The starting design is an antibody Fv, modelled against a largely helical face of the acyl carrier protein of Escherichia coli.

Target sequence: MVNREIVMDYILSCFQDLVENGVEIKPDSDLVNDLGLESIKVMDLLMMLEDRFDISIPINILLDVKTPAQLMETLLPWLENK

Starting design: VH: EVKLLESGGGLVQPGGSLKLSCAASGFTFGDSIMNWVRQAPGKGLEWIGEIRVKSGRINYTPSLKDKFIISRDNAKNTLYLQMIKVRSEDTALYYCVRHQFPSSPHLSWGQGTLVTVSA VL: QAVVTQESALTTSPGETVTLTCRSSTGAVTDFNLPNWVQEKPDHLFTGLIGGTSNRAPGVPARFSGSLIGDKAALTITGAQTEDEAIYFCALRYNHVWVFGGGTKLTVL

Predicted structure:
């Protein structure tokens, strides 16, 4: 069983590494309006997630995600089926 | 500052084996994707493969997959390249390369170690 | 296997602006290819200049910039200097594999 808290904590840390200091990122933060998911940041995020969880995920599943909580829910099938 | 120092190169006969090392300092080695790249005389650069950070997954250029084994020892800050059944076309400078990820995905390079395959 | 193509040689003069390009056989180069630029100087001294399209490595002079122009990655040297005479390689990432271009020999006269 995948530990959802560990997954969420890592996701939040990834976004914290990708944004300017001083911006608090919560599970419901608006990634479009606050972070502006540029292509290079999305690629960085993909590589961090693939490495941490030893999975291969298509970039397209990240393009519709608007919050860290949505990202976690989108990733769960890939984490459970690896 | 990032420092990468390759060693273990030298003369080896065709069919032989050789293990190269790369000593790393100036960064958290265990948090970096590490790579091997080679340059044969008069040729361009050829990426050999990478070893991932947390998963330890190793990805190779497909045509080179059975020629090399990449490994790392994070306690020693050392990256390794095991060369298997070398051939004359494996004569090259072999470089240790760090992929600085995720903040700035540029490549940091070592100075190279020369492997010469000669009968 | 993808092929990455660069100009074989370019000549510029001190103070001029020069742009090197990097083309992918698979289609347009995007940020997802993580375009990287590497400088080779004698004797086989490699320095990473640009990663992720446009991110300058620490200590790299501001005259070096990276971008996407049309379907290609580009390295622009604004105000070239004589010490910029070198071979410049680009690298593109395809899934989990890096592919280098053949390198561009830049001459500064």
């Amino acid at each position: 069983m995948v530990n959802r808290e560990i997954v969420m904590d890592y996701i939040l840390s990834c976004f914290q590494d990708l944004v300017e200091n001083g911006v608090e990122i919560k599970p419901d933060s608006d990634l479009v309006n606050d972070l502006g998911l540029e292509s290079i940041k999305v690629m960085d995020l993909l590589m961090m997630l693939e490495d941490r969880f030893d999975i291969s995920i298509p970039i397209n599943i990240l393009l519709d995600v608007k919050t860290p909580a949505q990202l976690m829910e989108t990733l769960l099938p890939w984490l459970e089926n690896k | 500052e990032v420092k990468l120092l390759e060693s273990g190169g030298g003369l080896v006969q065709p069919g032989g084996s050789l293990k190269l090392s790369c000593a790393a300092s100036g960064f958290t080695f265990g948090d970096s994707i590490m790579n091997w790249v080679r340059q044969a005389p008069g040729k361009g650069l050829e990426w050999i493969g990478e070893i991932r950070v947390k998963s330890g997954r190793i990805n190779y250029t497909p045509s080179l997959k059975d020629k090399f084994i990449i490994s790392r020892d994070n306690a020693k800050n050392t990256l390794y390249l095991q060369m298997i059944k070398v051939r004359s076309e494996d004569t090259a400078l072999y470089y240790c390369v760090r992929h600085q990820f995720p903040s700035s995905p540029h490549l940091s390079w070592g100075q190279g170690t020369l492997v010469t395959v000669s009968a | 296997q993808a092929v990455v193509t660069q100009e074989s040689a370019l000549t510029t003069s001190p103070g001029e602006t020069v742009t090197l390009t990097c083309r992918s056989s698979t289609g347009a180069v995007t940020d997802f290819n993580l375009p990287n630029w590497v400088q080779e100087k004698p004797d086989h001294l490699f320095t990473g200049l640009i990663g992720g399209t446009s991110n300058r490595a620490p200590g790299v002079p501001a005259r070096f910039s990276g971008s996407l122009i049309g379907d290609k990655a580009a390295l622009t040297i604004t105000g070239a200097q004589t010490e910029d005479e070198a071979i410049y390689f680009c690298a593109l990432r395809y899934n989990h594999v890096w592919v280098f271009g053949g390198g561009t020999k830049l001459t500064v006269l």

All structures and binding outcomes here are computed, not measured. Numbering is sequential along each chain. Binder residues carry HC (heavy chain) or LC (light chain), and unprefixed residues are the target's.

HC Phe101 lies against Asp44, Met47 and Met48, while LC Phe32 covers Ser39, Val42, Met43 and Ile59. Beside this mostly greasy patch runs an acidic edge, where HC Arg52 forms a salt bridge with Asp51 and HC Arg57 with Asp54. Each trial makes swaps in the best design so far, called the parent.

After HC I33V and HC P102V, predicted binding is about unchanged. HC Val33 gives up a marginal touch on Met47, and HC Val102 meets Met43 and Met47 where the proline met Asp44. HC Arg52 loses its hydrogen bond to the Met47 backbone. Gains and losses may cancel, and the parent stays.

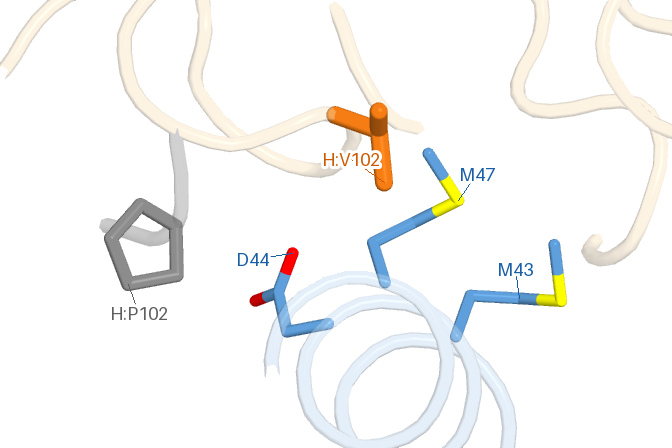
HC P102V is shown near Met43, Asp44 and Met47, with the old side chain gray, the new one orange and target residues blue. These views use one predicted model apiece and draw its polar contacts as dashes; a bond that most other predictions lack is treated as absent in the text.

Relative to the parent, HC R52V with LC D31N makes the modelled interaction weaker. Valine cannot replace arginine's salt bridge to Asp51, and asparagine removes a charge beside Ser39 and Ile40. The variant has no reliable pose, so the cause stays uncertain.

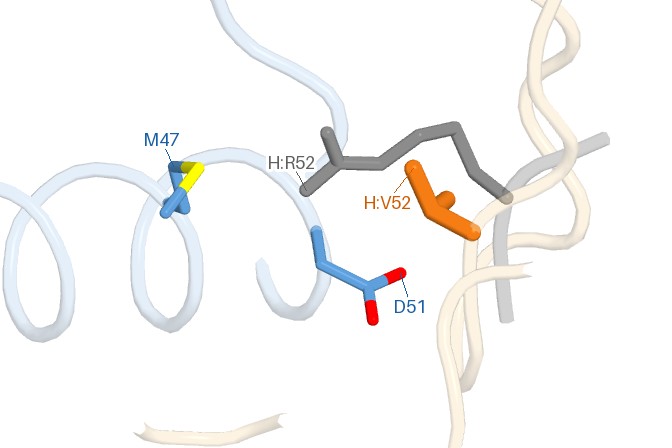
HC R52V is shown beside Met47 and Asp51.

The variant with HC K54A and LC N55E is predicted to bind more strongly than the parent. The lysine lay against Tyr10, Asp51 and the target's Arg52, whereas neither new residue makes a steady contact. Removing a positive charge near that arginine may help. Elsewhere, HC Phe101 gains Ile40 and Met43, and HC Arg57 bonds to the Ile55 backbone. Both swaps carry forward.

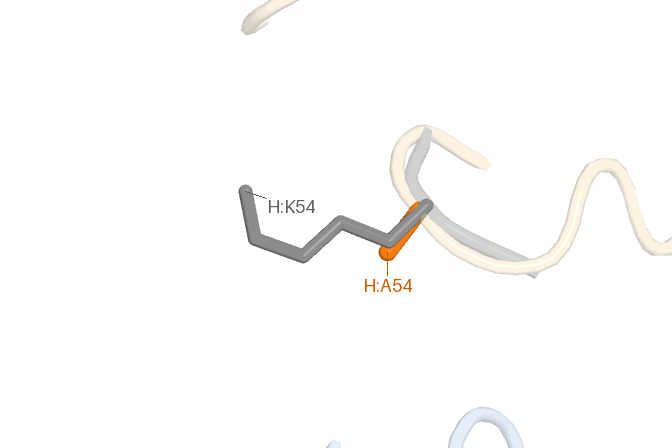
HC K54A is shown, with no target residue near enough to draw.

The next trial combines HC F101D with LC D31P, F32Y and L34F, and predicted affinity worsens sharply. No dependable pose emerges. A likely liability is the carboxylate replacing HC Phe101, which would sit among methionines and beside the like-charged Asp44, though the LC swaps could also contribute.

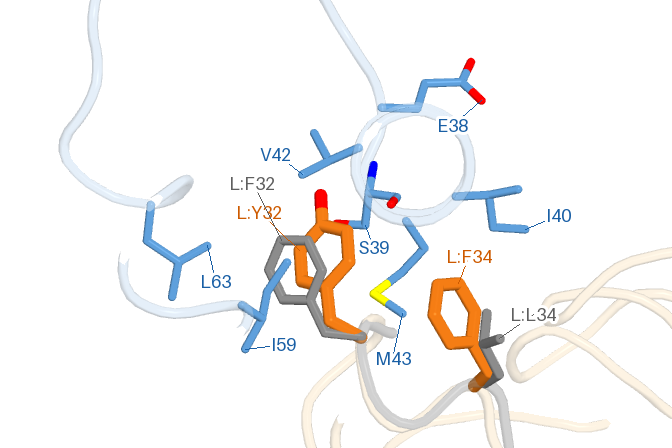
LC F32Y and L34F are shown with Ser39, Ile40, Val42, Met43 and Ile59.

With HC R52Y and HC S55P, computed affinity decreases relative to the parent. Tyrosine keeps the packing on Met47 and Asp51 but trades salt bridges with Glu50 and Asp51 for a hydrogen bond to Glu50. Proline loses serine's hydrogen bond to Asp51. New bonds from the loop's backbone to Asp51 apparently do not compensate.

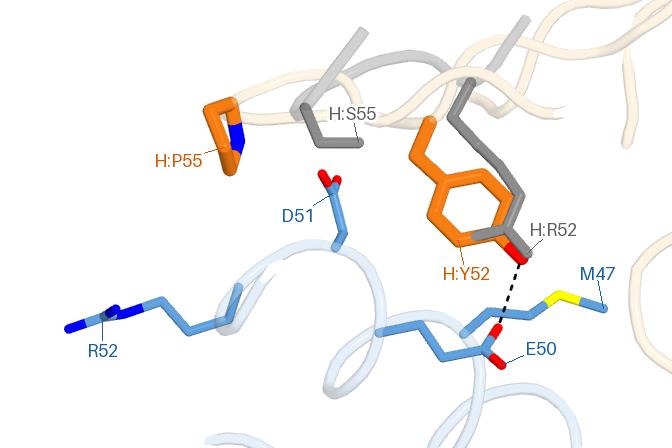
HC R52Y and S55P are shown near Met47, Glu50 and Asp51.

Under HC S55G and P102Y plus LC D31G and N95P, predicted binding deteriorates greatly. HC Tyr102 reaches Met47 and bonds to Asp44 through its backbone, but HC Gly55 lets go of Asp51 and LC Gly31 only grazes Ile40. LC Pro95 loses asparagine's contact with Pro58 and its hydrogen bond to the Ile59 backbone. The missing polar anchors may outweigh the gains.

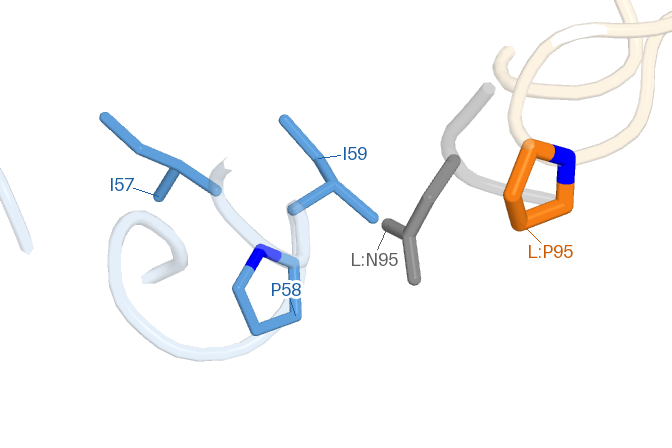
LC N95P is shown beside Ile57, Pro58 and Ile59.

After HC R52T and R57Q with LC F32L and N95I, predicted binding is much reduced, and the binder cannot be placed with confidence. In the parent, these arginines pair with Glu50, Asp51 and Asp54, while LC Phe32 spans Val42, Met43, Ile59 and Leu63. The swaps plausibly undermine charge pairing and hydrophobic packing together.

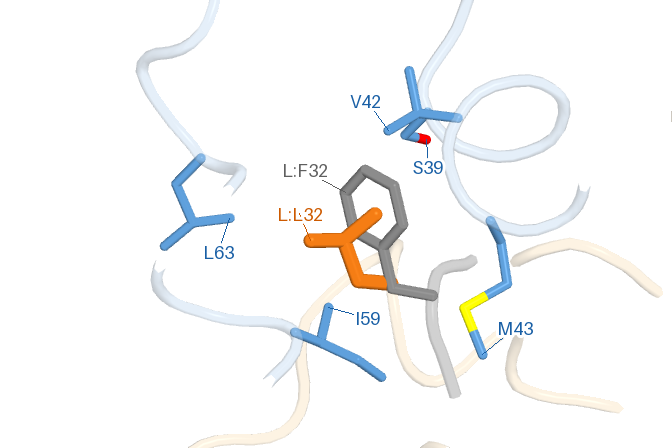
LC F32L is shown among Ser39, Val42, Met43, Ile59 and Leu63.

Relative to the parent, HC F101I with LC L34I makes the predicted interaction weaker. HC Ile101 touches Met47 and Met48 but misses Ile40, Met43 and Asp44, which the ring reached. LC Ile34 keeps Met43 and adds Ile40, while HC Arg57 slips off Ile55 and Ser56. A compact branched side chain may cover this surface less well than a flat ring.

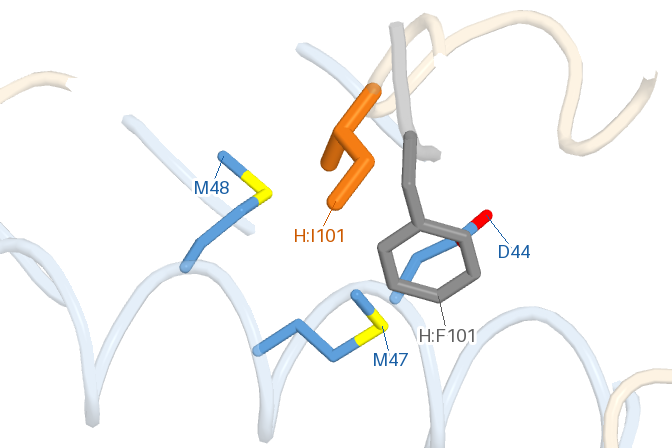
HC F101I is shown against Asp44, Met47 and Met48.

The variant with HC P102R and LC R93G is expected to bind far less strongly than the parent. Arginine might seem a natural partner for Asp44, but it replaces a proline that may shape the loop, and glycine removes the side chain resting on Met47. Without a trustworthy pose, both explanations are conjecture.

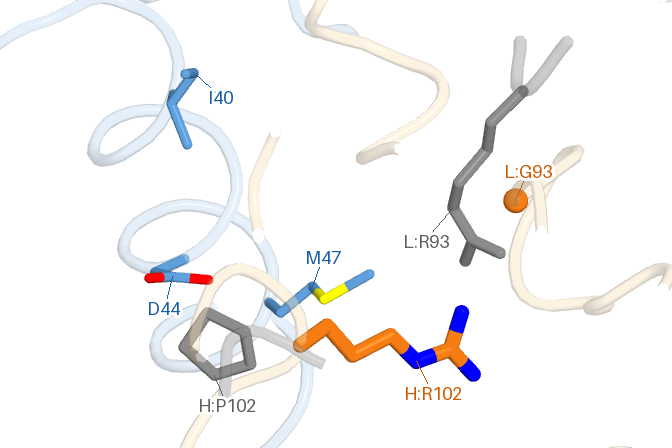
HC P102R and LC R93G are shown with Ile40, Asp44 and Met47.

Next come HC F101L and LC F32L, and computed affinity worsens. HC Leu101 retains only Asp44 and Met47, and LC Leu32 only Met43 and Ile59. The binder shifts, losing arginine contacts with Glu50 and Ile55. Leucine is still hydrophobic, so the size and shape of the rings probably matter.

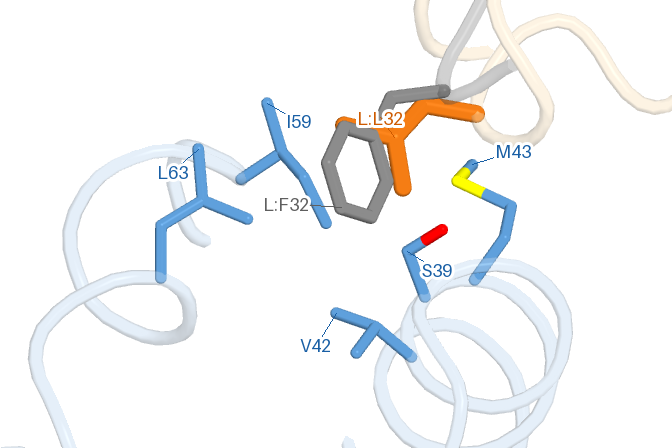
LC F32L is shown facing Val42, Met43, Ile59 and Leu63.

With HC I33F, R52L and P102K plus LC R93N, predicted affinity falls far below the parent's. The swaps remove the arginine pairing with Glu50 and Asp51, the proline on Asp44 and the LC arginine on Met47. No clear pose remains to show what the added ring does.

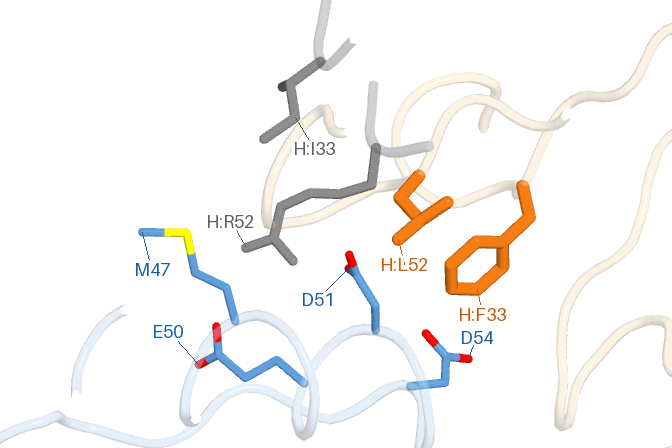
HC R52L and I33F are shown near Met47, Glu50, Asp51 and Asp54.

Under HC I33W and LC T53F, modelled binding improves over the parent. Isoleucine only brushed Met47, whereas the larger tryptophan lies against Met47 and Asp51 and hydrogen-bonds to the latter. An indole, greasy but with a polar NH, seems suited to this boundary. LC Phe53 makes no steady contact, though its effect is not tested separately. The pose shifts, with HC Arg52 losing its salt bridges as the backbones of HC Val53 and HC Ala54 bond to Asp51. Both swaps are kept.

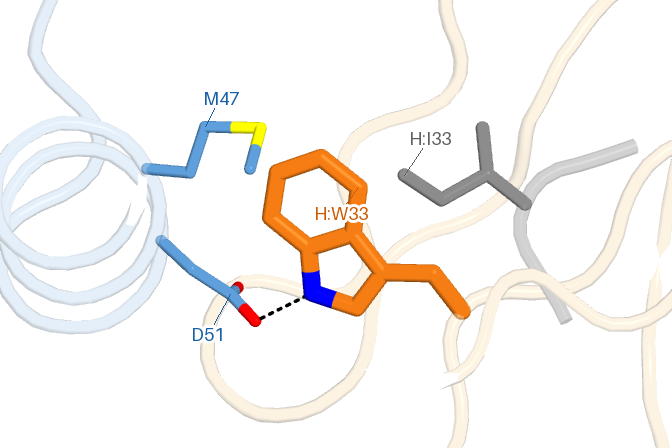
HC I33W is shown beside Met47 and Asp51.

After HC H99V and LC F32M, predicted binding is greatly reduced. In the new parent, HC His99 touches Met47 and LC Phe32 touches Ile59. Replacing both rings may loosen the packing, but the variant's pose is too uncertain to tell.

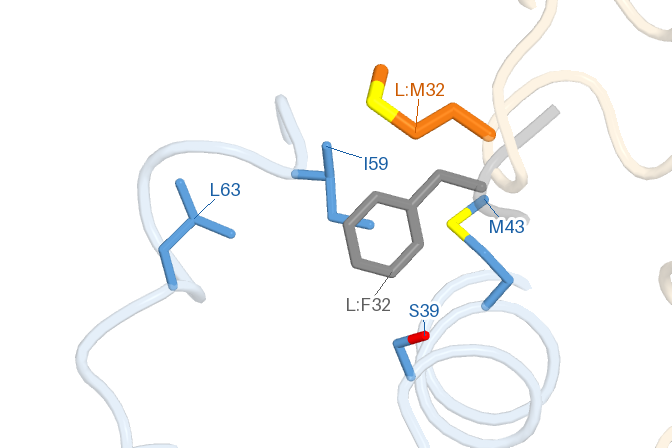
LC F32M is shown with Ser39, Met43, Ile59 and Leu63.

Relative to the parent, LC R93Q with LC N95Y makes the computed interaction much weaker. Glutamine shortens and neutralizes the side chain on Met47, and tyrosine adds bulk where asparagine just reached Ser56. Either could be costly, and there is no reliable pose to distinguish them.

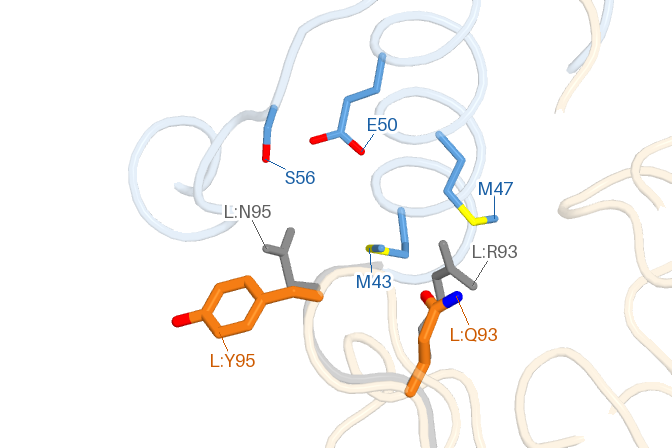
LC R93Q and N95Y are shown near Met43, Met47, Glu50 and Ser56.

The variant with HC R52F and V53P plus LC D31E and H96R is predicted to bind more strongly than the parent. Where histidine had no steady contact, LC Arg96 forms a salt bridge with Glu50, leans on Ser56 and bonds to the Ile57 backbone. The longer LC Glu31 hydrogen-bonds to Ser39 and rests on Ile40. HC Phe52 extends the packing from Asp51 to Glu50, and HC Pro53 trades a backbone bond for packing on Asp51. HC Trp33 loses its hydrogen bond, but HC Arg57 regains the backbones of Asp54 and Ile55. The new arginine may take over charge pairing at this edge, although no swap is isolated. All four carry forward.

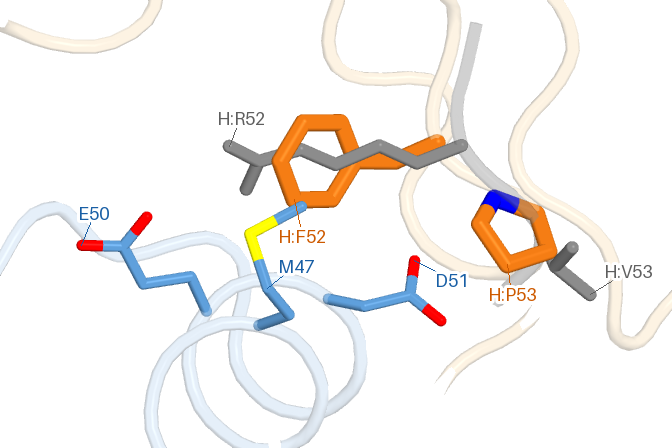
HC R52F and V53P are shown against Met47, Glu50 and Asp51.

Another trial pairs HC P102R with LC L34E, and expected affinity worsens sharply. The proline nestled against Leu18, Asp44 and Met48, but in a shifted pose the arginine meets Asp51, Asp54 and the target's Arg52. LC Glu34 loses Met43, plausibly because a charge suits that greasy surface poorly, and LC Glu31 leaves Ser39 and Ile40.

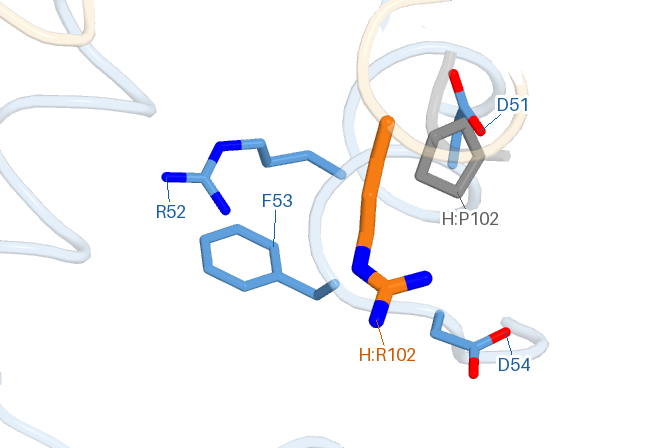
HC P102R is shown with the target's Asp51, Arg52, Phe53 and Asp54.

With HC F52Y and HC P102T, predicted affinity drops far below the parent's. Tyrosine adds Met47 and a hydrogen bond to Glu50, while threonine keeps only Met48. HC Arg57 turns from Asp54 and Ile55 to Glu50. The added hydrogen bond seems a poor exchange for the contacts disturbed around it.

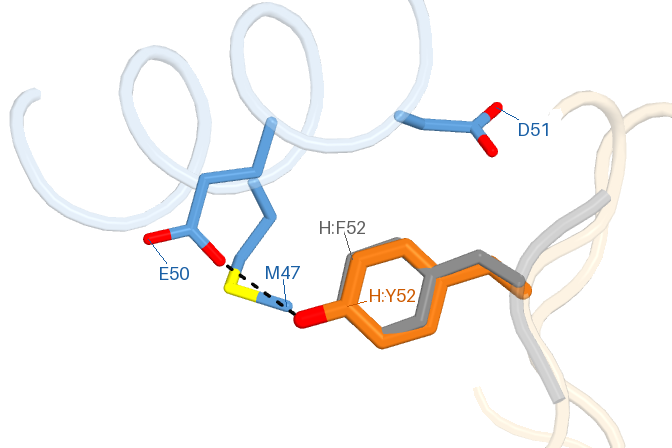
HC F52Y is shown beside Met47, Glu50 and Asp51.

Under HC R57G and F101L with LC R93P and R96L, modelled binding deteriorates severely, leaving no credible pose. The swaps remove the arginines that pair with Asp54 and Glu50 and alter two side chains on Met47, probably weakening the edge and the centre at once.

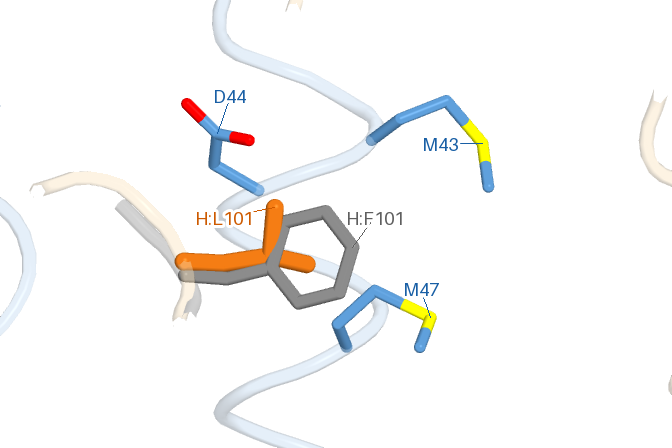
HC F101L is shown near Met43, Asp44 and Met47.

The best design carries HC I33W, R52F, V53P and K54A with LC D31E, T53F, N55E and H96R. It is predicted to bind far better than the start, through a confidently modelled interface.

Final design: VH: EVKLLESGGGLVQPGGSLKLSCAASGFTFGDSWMNWVRQAPGKGLEWIGEIFPASGRINYTPSLKDKFIISRDNAKNTLYLQMIKVRSEDTALYYCVRHQFPSSPHLSWGQGTLVTVSA VL: QAVVTQESALTTSPGETVTLTCRSSTGAVTEFNLPNWVQEKPDHLFTGLIGGFSERAPGVPARFSGSLIGDKAALTITGAQTEDEAIYFCALRYNRVWVFGGGTKLTVL

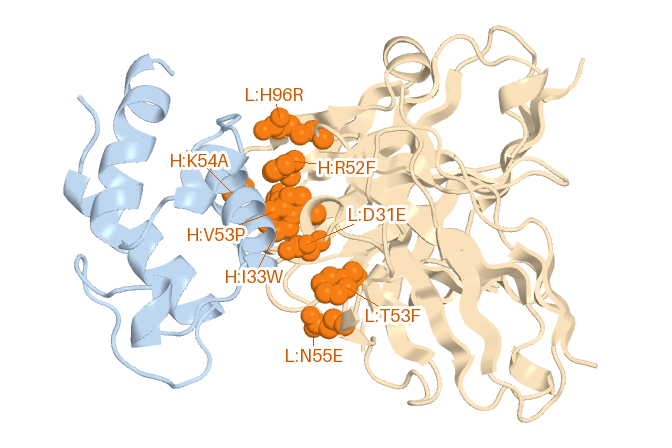
The final complex shows the target in pale blue and the binder in pale orange, with side chains that differ from the start as orange spheres.

Against this target, the predictions favor broad hydrophobic cover around Met43 and Met47: aromatic rings at HC 33, HC 101 and LC 32, supported by HC Pro102, LC Leu34 and the long side chain of LC Arg93. Along the acidic edge they favor arginines at HC 57 and LC 96, which pair with Asp54 and Glu50 and bond to the adjoining loop's backbone. Asp51 takes hydrogen bonds from HC Ser55 and the backbone of a small HC Ala54, with HC Phe52 and HC Pro53 packed alongside. At the other end, LC Glu31 bonds to Ser39 and LC Phe53 now reaches Ile40.

The predictions disfavor variants that replace the rings at HC 101 or LC 32, put acids on the methionine patch, or give up LC Arg93. Only the variant with valine tolerates losing HC Pro102. Because every trial combines swaps, these preferences are inferences about positions working together.